User: The target is a LysR family transcriptional regulator from Spirochaetales, possibly just one domain, and the binder is a nanobody.

Target sequence: MDLDHRFGVRFTLKGSCGPFFGPGVVRLLCHIRSGLSLNKAAREMRMAYSKAWRIVKEAEKEFGFPLLESSIGGRDGGGSRLTSRGESVLDAYLLIEHQLLETAQRLYDQQLEPLLNPPK

Starting nanobody: QVQLVESGGGSVQAGGSLRLSCAASGSPLNNYIVGWFRQAPGKEREGVAALWGRFGITYYADSVKGRFTVSLDNAKNTVYLQMNSLKPEDTALYYCAADLGTFGIGLRPDDYDYWGQGTQVTVSA

The predicted pose of the binder on its target:
């Protein structure tokens, strides 16, 4: 049974002004970790560069530490890579999301799926 | 951006083994979930196995559990699909694909952004 066909789970950290770290910014950071500049990562997500910059800066403000650092030779203004703490936060988020999905699948199988597909 | 090239396909008798390779360039596969998919003539593309290299998490379709194993060699930036105890119904064009993992590990083709060209596997009765 394919978990992703029947439901989804979103994990979003809330800060002082509402959500600040969730699937969107996480995907942006994953693109940067894969080798893209911030500008190219934003373009890949069909997101304005100014928005991408703003959501990363808001997340840095809420965490209290930088997520991105300048790489050597960043001539296009997007020569950035994740900081060590940025890597750690990203990995923690992805593992939390994975566990939430596993738990949700177990609960769905126990509590909802039998109501939708009762045994004979 | 990552580019993927599959290899290792071929013809084998039922009960035999093959190992497929998915060599990547442009980005380390450790940053991705790598999935193996297959498509038999006249059928929809289906997920076979997936590996989240950074975390060592794997996921297999029920039809291949215990027979297929996915693994990653970071030094070669290559993911392997070891296929044992092959059956005629395993005959298909096999693809590797990569996803950044923001929706979790899974076997849905629509979740994967980067695709190889495919390698043919044919299993004779």
């Amino acid at each position: 049974m394919d978990l992703d066909h029947r439901f989804g789970v979103r994990f979003t950290l809330k800060g002082s002004c509402g959500p600040f770290f969730g699937p969107g910014v996480v995907r942006l950071l994953c693109h940067i970790r894969s080798g893209l500049s911030l500008n190219k990562a934003a373009r890949e997500m069909r997101m304005a560069y100014s928005k991408a910059w703003r959501i990363v800066k808001e997340a840095e403000k809420e965490f209290g530490f930088p997520l991105l650092e300048s790489s050597i030779g960043g001539r296009d203004g997007g020569g950035s890579r994740l900081t060590s703490r940025g890597e750690s936060v990203l990995d923690a988020y992805l593992l939390i999301e994975h566990q939430l999905l596993e738990t949700a699948q177990r609960l769905y199988d126990q509590q909802l799926e039998p109501l939708l597909n009762p045994p004979k | 951006q990552v580019q993927l090239v599959e290899s290792g396909g071929g013809s084998v008798q039922a009960g035999g083994s093959l190992r497929l390779s998915c060599a990547a360039s442009g980005s380390p596969l450790n940053n991705y979930i790598v999935g193996w998919f297959r498509q038999a003539p006249g059928k929809e593309r289906e997920g076979v196995a997936a590996l989240w290299g950074r975390f060592g998490i794997t996921y297999y379709a029920d039809s291949v559990k215990g027979r297929f194993t996915v693994s990653l060699d970071n030094a070669k930036n290559t993911v392997y699909l070891q296929m044992n105890s092959l059956k005629p119904e395993d005959t298909a064009l096999y693809y590797c694909a990569a996803d950044l993992g923001t929706f979790g590990i899974g076997l849905r083709p629509d979740d994967y952004d980067y695709w190889g060209q495919g390698t043919q596997v044919t299993v004779s009765a």

Where is the site?

Reply: It lies mainly on helical stretches spanning target V26 to S34 and E87 to L101, with loop residues including D4 to R6. Numbering runs sequentially along each chain, without an antibody scheme. None of these binders has been made or assayed, so every structure and binding effect is a prediction.

User: What does F55H do in the nanobody's CDR2?

Reply: It is predicted to be very harmful. F55 packs against target D91, L94 and L95, whereas the mutant has no reliable pose. Histidine's smaller, polar ring probably suits the leucines poorly.

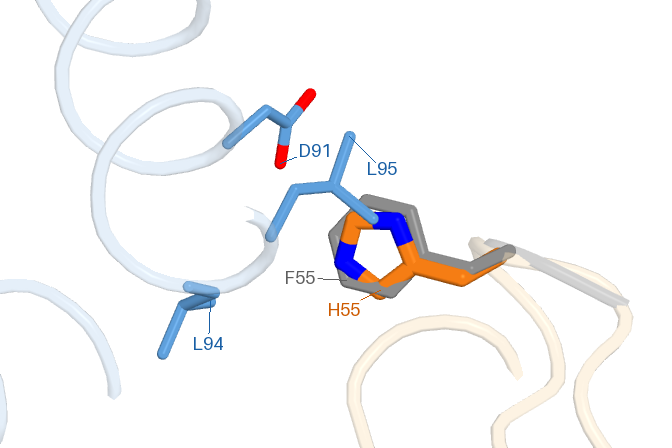
F55H overlaid on the parent's pose near target D91, L94 and L95, with the old side chain gray, the new orange and the target blue. In every panel, a dashed line is a polar contact in that particular model; the text goes by what most predictions agree on, which may be fewer bonds.

User: How about N31T+I105L?

Reply: The pair is predicted to improve binding and becomes the parent. In CDR1, T31 gives up asparagine's hydrogen bond to the target R33 backbone but rests against R33 and S34. In CDR3, I105 only grazed target H98, while L105 packs against target L101 and E102. Better packing may explain the gain, though neither edit is isolated.

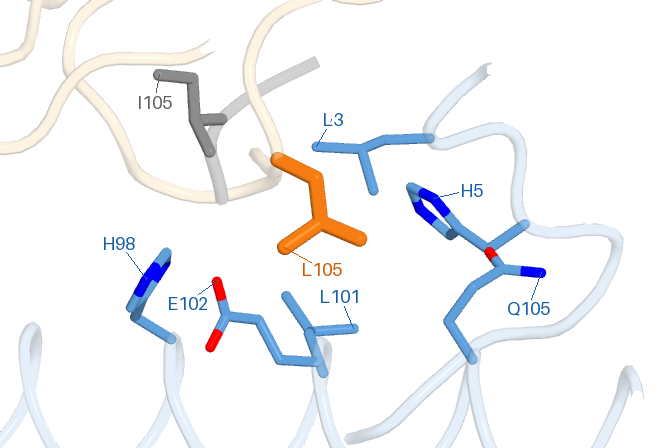
I105L near target H98, L101 and E102.

User: And D113E+Y114K in CDR3?

Reply: This is computed to be favorable, and both edits carry forward. E113 keeps the salt bridge to target R27, despite lying near the similarly charged target E44, and binder D99 gains a bridge to R27 too. Y114 only brushed E44, and K114 makes no lasting contact. The extra charge pairing may be what helps.

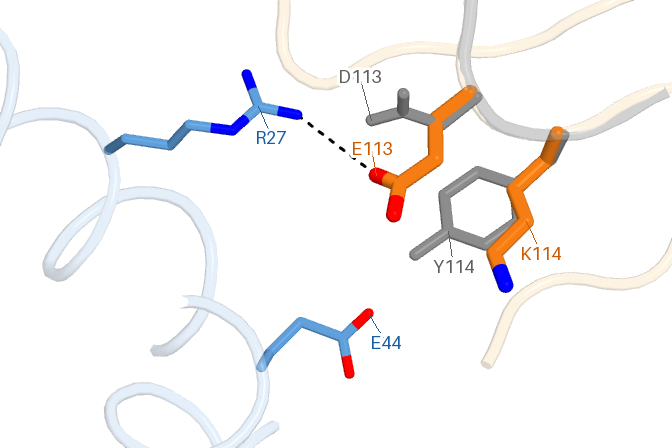
D113E+Y114K with target R27 and E44.

User: What about F103K?

Reply: It is predicted to be helpful and joins the parent. This CDR3 position trades packing on target P23 for a positive charge near target R27, itself positive. The contacts don't explain the gain.

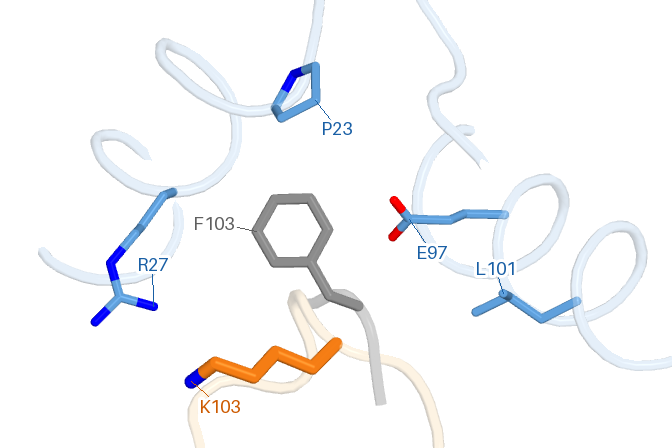
F103K near target P23, R27, E97 and L101.

User: What happens with G101A+L107E?

Reply: These CDR3 edits are predicted to impair binding severely. G101 skims target L94 and E97, L107 has no stable contact, and the mutant cannot be placed with confidence. The loop may need glycine's flexibility, but the added charge could also be responsible.

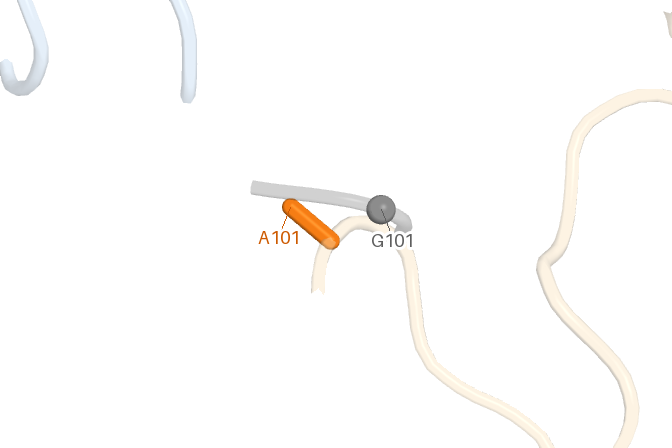
G101A overlaid on the parent's pose, with no target residue close enough to draw.

User: And T31Q+F55M?

Reply: The combination is computed to be strongly unfavorable. Q31 hydrogen-bonds to target R33, but both it and binder Y32 lose packing on target S34. M55 still meets target D91 and L94 but misses L95. Either loss could matter.

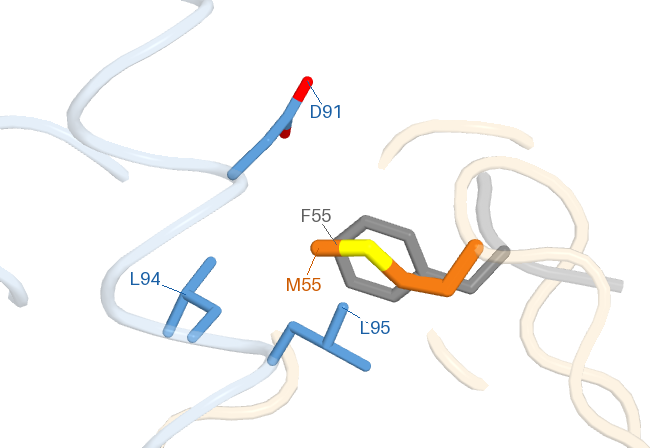
F55M beside target D91, L94 and L95.

User: How does F55V fare?

Reply: It is predicted to be very harmful. Of phenylalanine's three target partners, valine retains only L95, although binder W52 now reaches that leucine too. Valine is hydrophobic but seems too short to cover the patch.

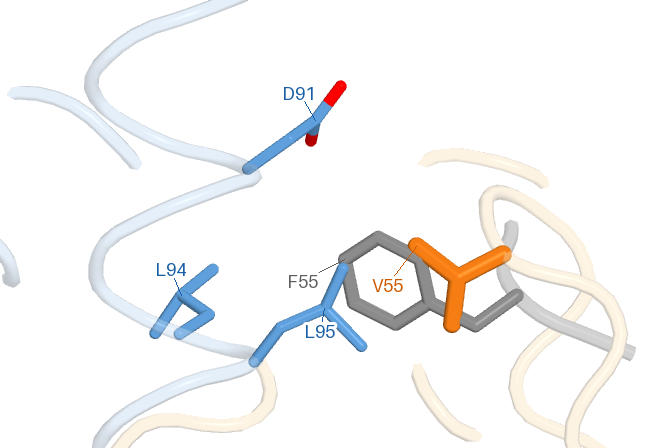
F55V with target D91, L94 and L95.

User: What about T102N in CDR3?

Reply: It is predicted to impair binding greatly. T102 both hydrogen-bonds to target R27 and packs against it, while the mutant has no dependable pose. Asparagine can also form hydrogen bonds, so threonine's branched shape probably matters.

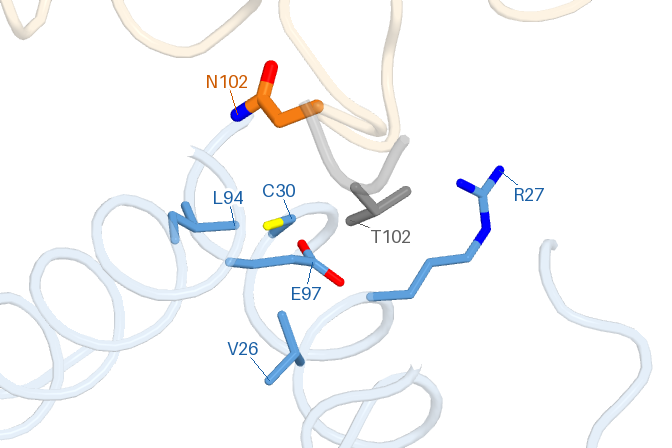
T102N overlaid on the parent's pose near target V26, R27 and C30.

User: And Y59W+D110E?

Reply: These are predicted to be harmless but bring no clear gain, so the parent stays. Neither original residue holds a steady contact. W59 in CDR2 packs on target H98 and hydrogen-bonds to target E102, and E110 in CDR3 forms a salt bridge with target R6. The binder's G104 backbone also bonds to H98, and K103 is no longer beside target R27. These apparent gains leave the outcome unexplained.

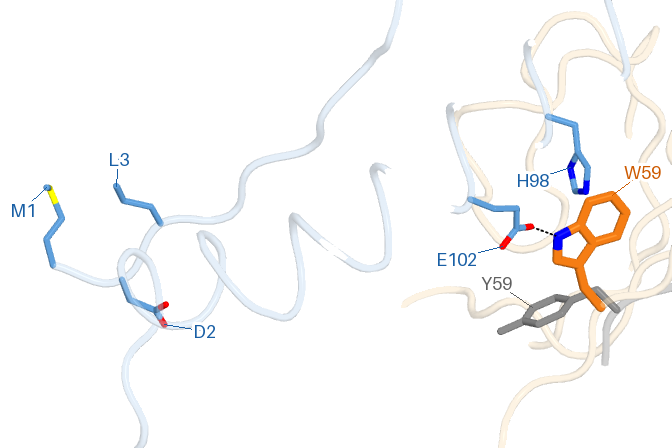
Y59W near target H98 and E102.

User: What does T31D+R108D do?

Reply: It is computed to be highly unfavorable. T31 lies against target R33 and S34, and R108 in CDR3 lightly touches target D4, H5 and R6. The mutant has no trustworthy pose. D108 might repel D4, but the edits cannot be separated.

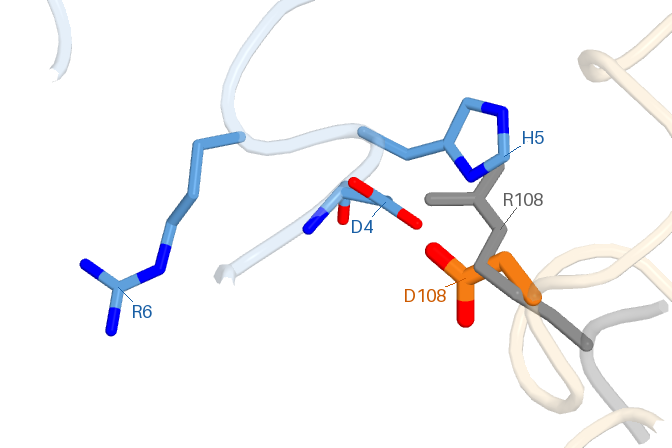
R108D with target D4, H5 and R6.

User: How about G26R+F55V?

Reply: This pair is predicted to impair binding. In CDR1, R26 merely grazes target S34, as glycine did, while V55 keeps none of phenylalanine's contacts. That loss is the likely cause, though the contacts don't show why the penalty is milder than for F55V alone.

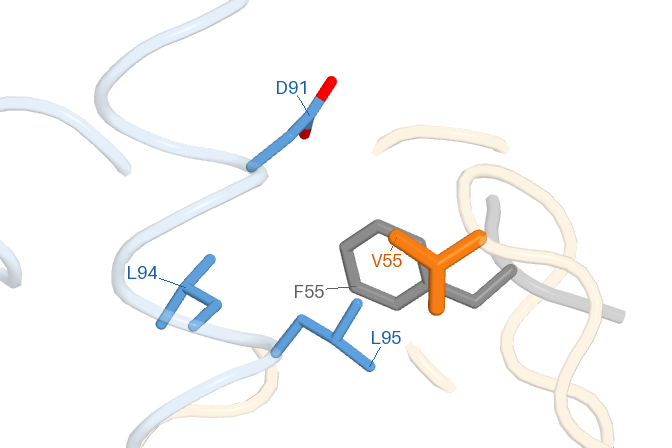
F55V near target D91, L94 and L95.

User: And Y59W by itself?

Reply: It is computed to be neutral and is not kept. Tryptophan again reaches target H98 and E102, where tyrosine has no steady partner. Extra contacts evidently need not improve a prediction.

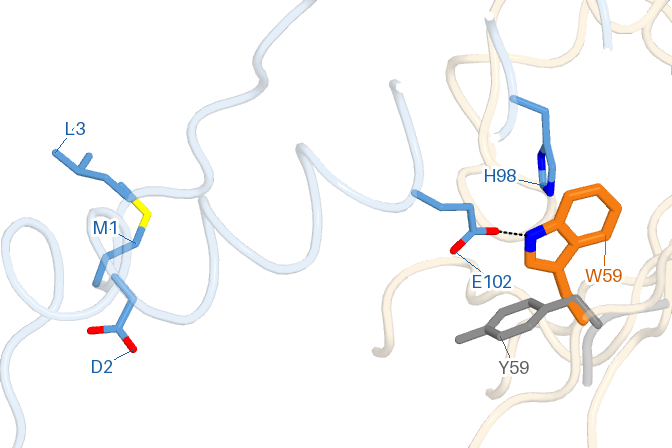
Y59W beside target H98 and E102.

User: What about T102S+E113D?

Reply: Together they are predicted to be very harmful. Both positions lose target R27, and the pose shifts. S102 only brushes target C30, R33 and L94, and D113 grazes S34. The binder's G101 backbone gains a hydrogen bond to R33, but its S27, T31 and Y32 lose contacts with R33 or S34. Since D113 bridged to R27 in the starting design, losing threonine's methyl group is a plausible but unproven cause.

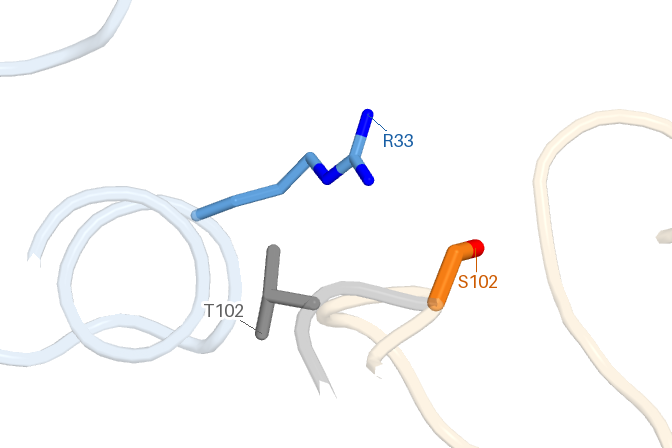
T102S near target R33, with the parent overlaid on the new pose.

User: And F55Q+E113P?

Reply: The mutant is computed to be strongly unfavorable. It adopts a different pose, with Q55 leaving the leucine patch to pack on target C30 and hydrogen-bond through its backbone to target R27. P113 loses the salt bridge and has no steady contact. Two likely anchors disappear together.

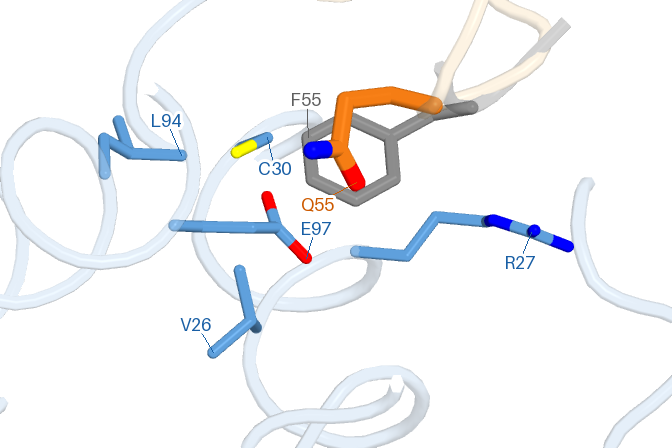
F55Q near target V26, R27 and C30, with the parent overlaid on the new pose.

User: What does E113R do?

Reply: It is predicted to impair binding sharply, and no convincing pose emerges. Reversing the charge presumably turns the attraction to target R27 into repulsion.

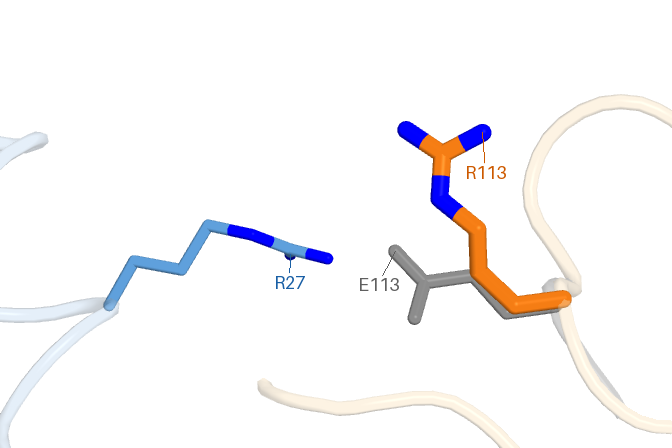
E113R overlaid on the parent's pose near target R27.

User: How does R54Y+R108H fare?

Reply: It is predicted to be very harmful. R54 in CDR2 forms salt bridges with target E87 and D91, despite sitting against the positive target R33. Y54 keeps only packing and a hydrogen bond with D91. H108 gains packing and a hydrogen bond with target R6, so the lost bridges are the likelier cause.

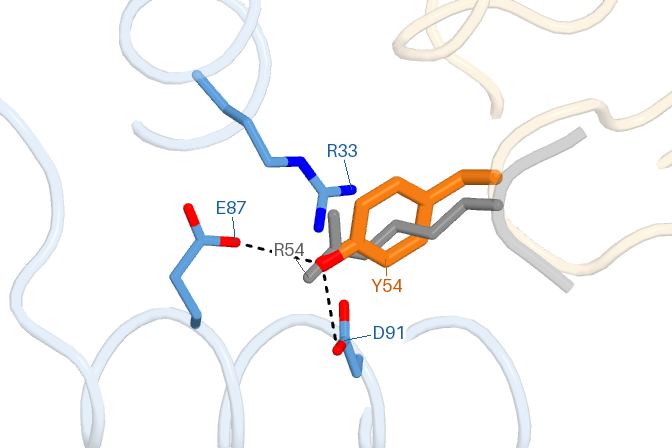
R54Y with target R33, E87 and D91.

User: And G101D+G106D?

Reply: This is computed to be highly unfavorable, and the parent stays. G101 only skims target L94 and E97, G106 has no lasting contact, and the mutant lacks a credible pose. Replacing the glycines may distort CDR3, though either edit could be responsible.

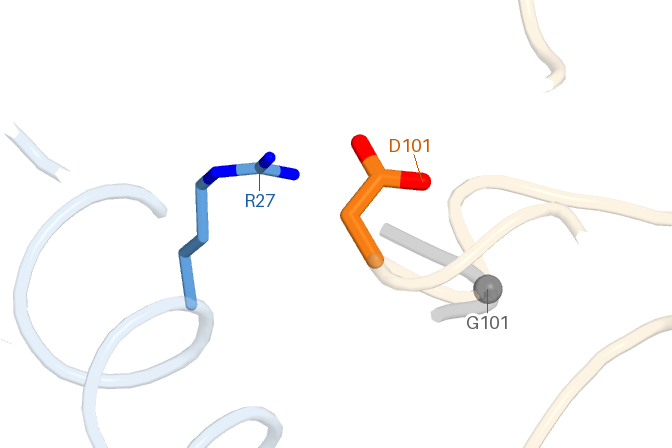
G101D overlaid on the parent's pose near target R27.

User: Which design is best overall?

Reply: The one carrying N31T+F103K+I105L+D113E+Y114K. It is predicted to bind far better than the start, with moderate confidence in its interface.

Its sequence: QVQLVESGGGSVQAGGSLRLSCAASGSPLNTYIVGWFRQAPGKEREGVAALWGRFGITYYADSVKGRFTVSLDNAKNTVYLQMNSLKPEDTALYYCAADLGTKGLGLRPDDYEKWGQGTQVTVSA

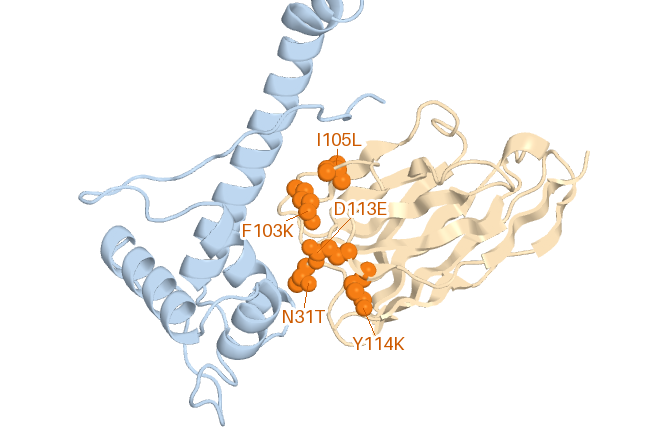
The final complex, with the target pale blue, the binder pale orange and the changed side chains as orange spheres.

User: What does this target want from a binder?

Reply: The predictions favor a large hydrophobic ring at binder position 55, covering target D91, L94 and L95, and a positive R54 paired with target E87 and D91. Around target R27, they favor threonine at 102 and an acidic residue at 113. Lysine is preferred to phenylalanine at 103, for unclear reasons.

In the best model, binder S27, T31 and Y32 hold the target's R33 and S34 region. Hydrophobic side chains complete the interface, with binder W52 on target L94 and H98, L100 on C30 and H31, and L105 on H98.

The predictions argue against smaller or polar residues at 55, asparagine at 102 and a positive charge at 113. Replacing R54 or G101 also looks risky, although those edits appear only in pairs, and added contacts at 59 and 110 bring no computed benefit.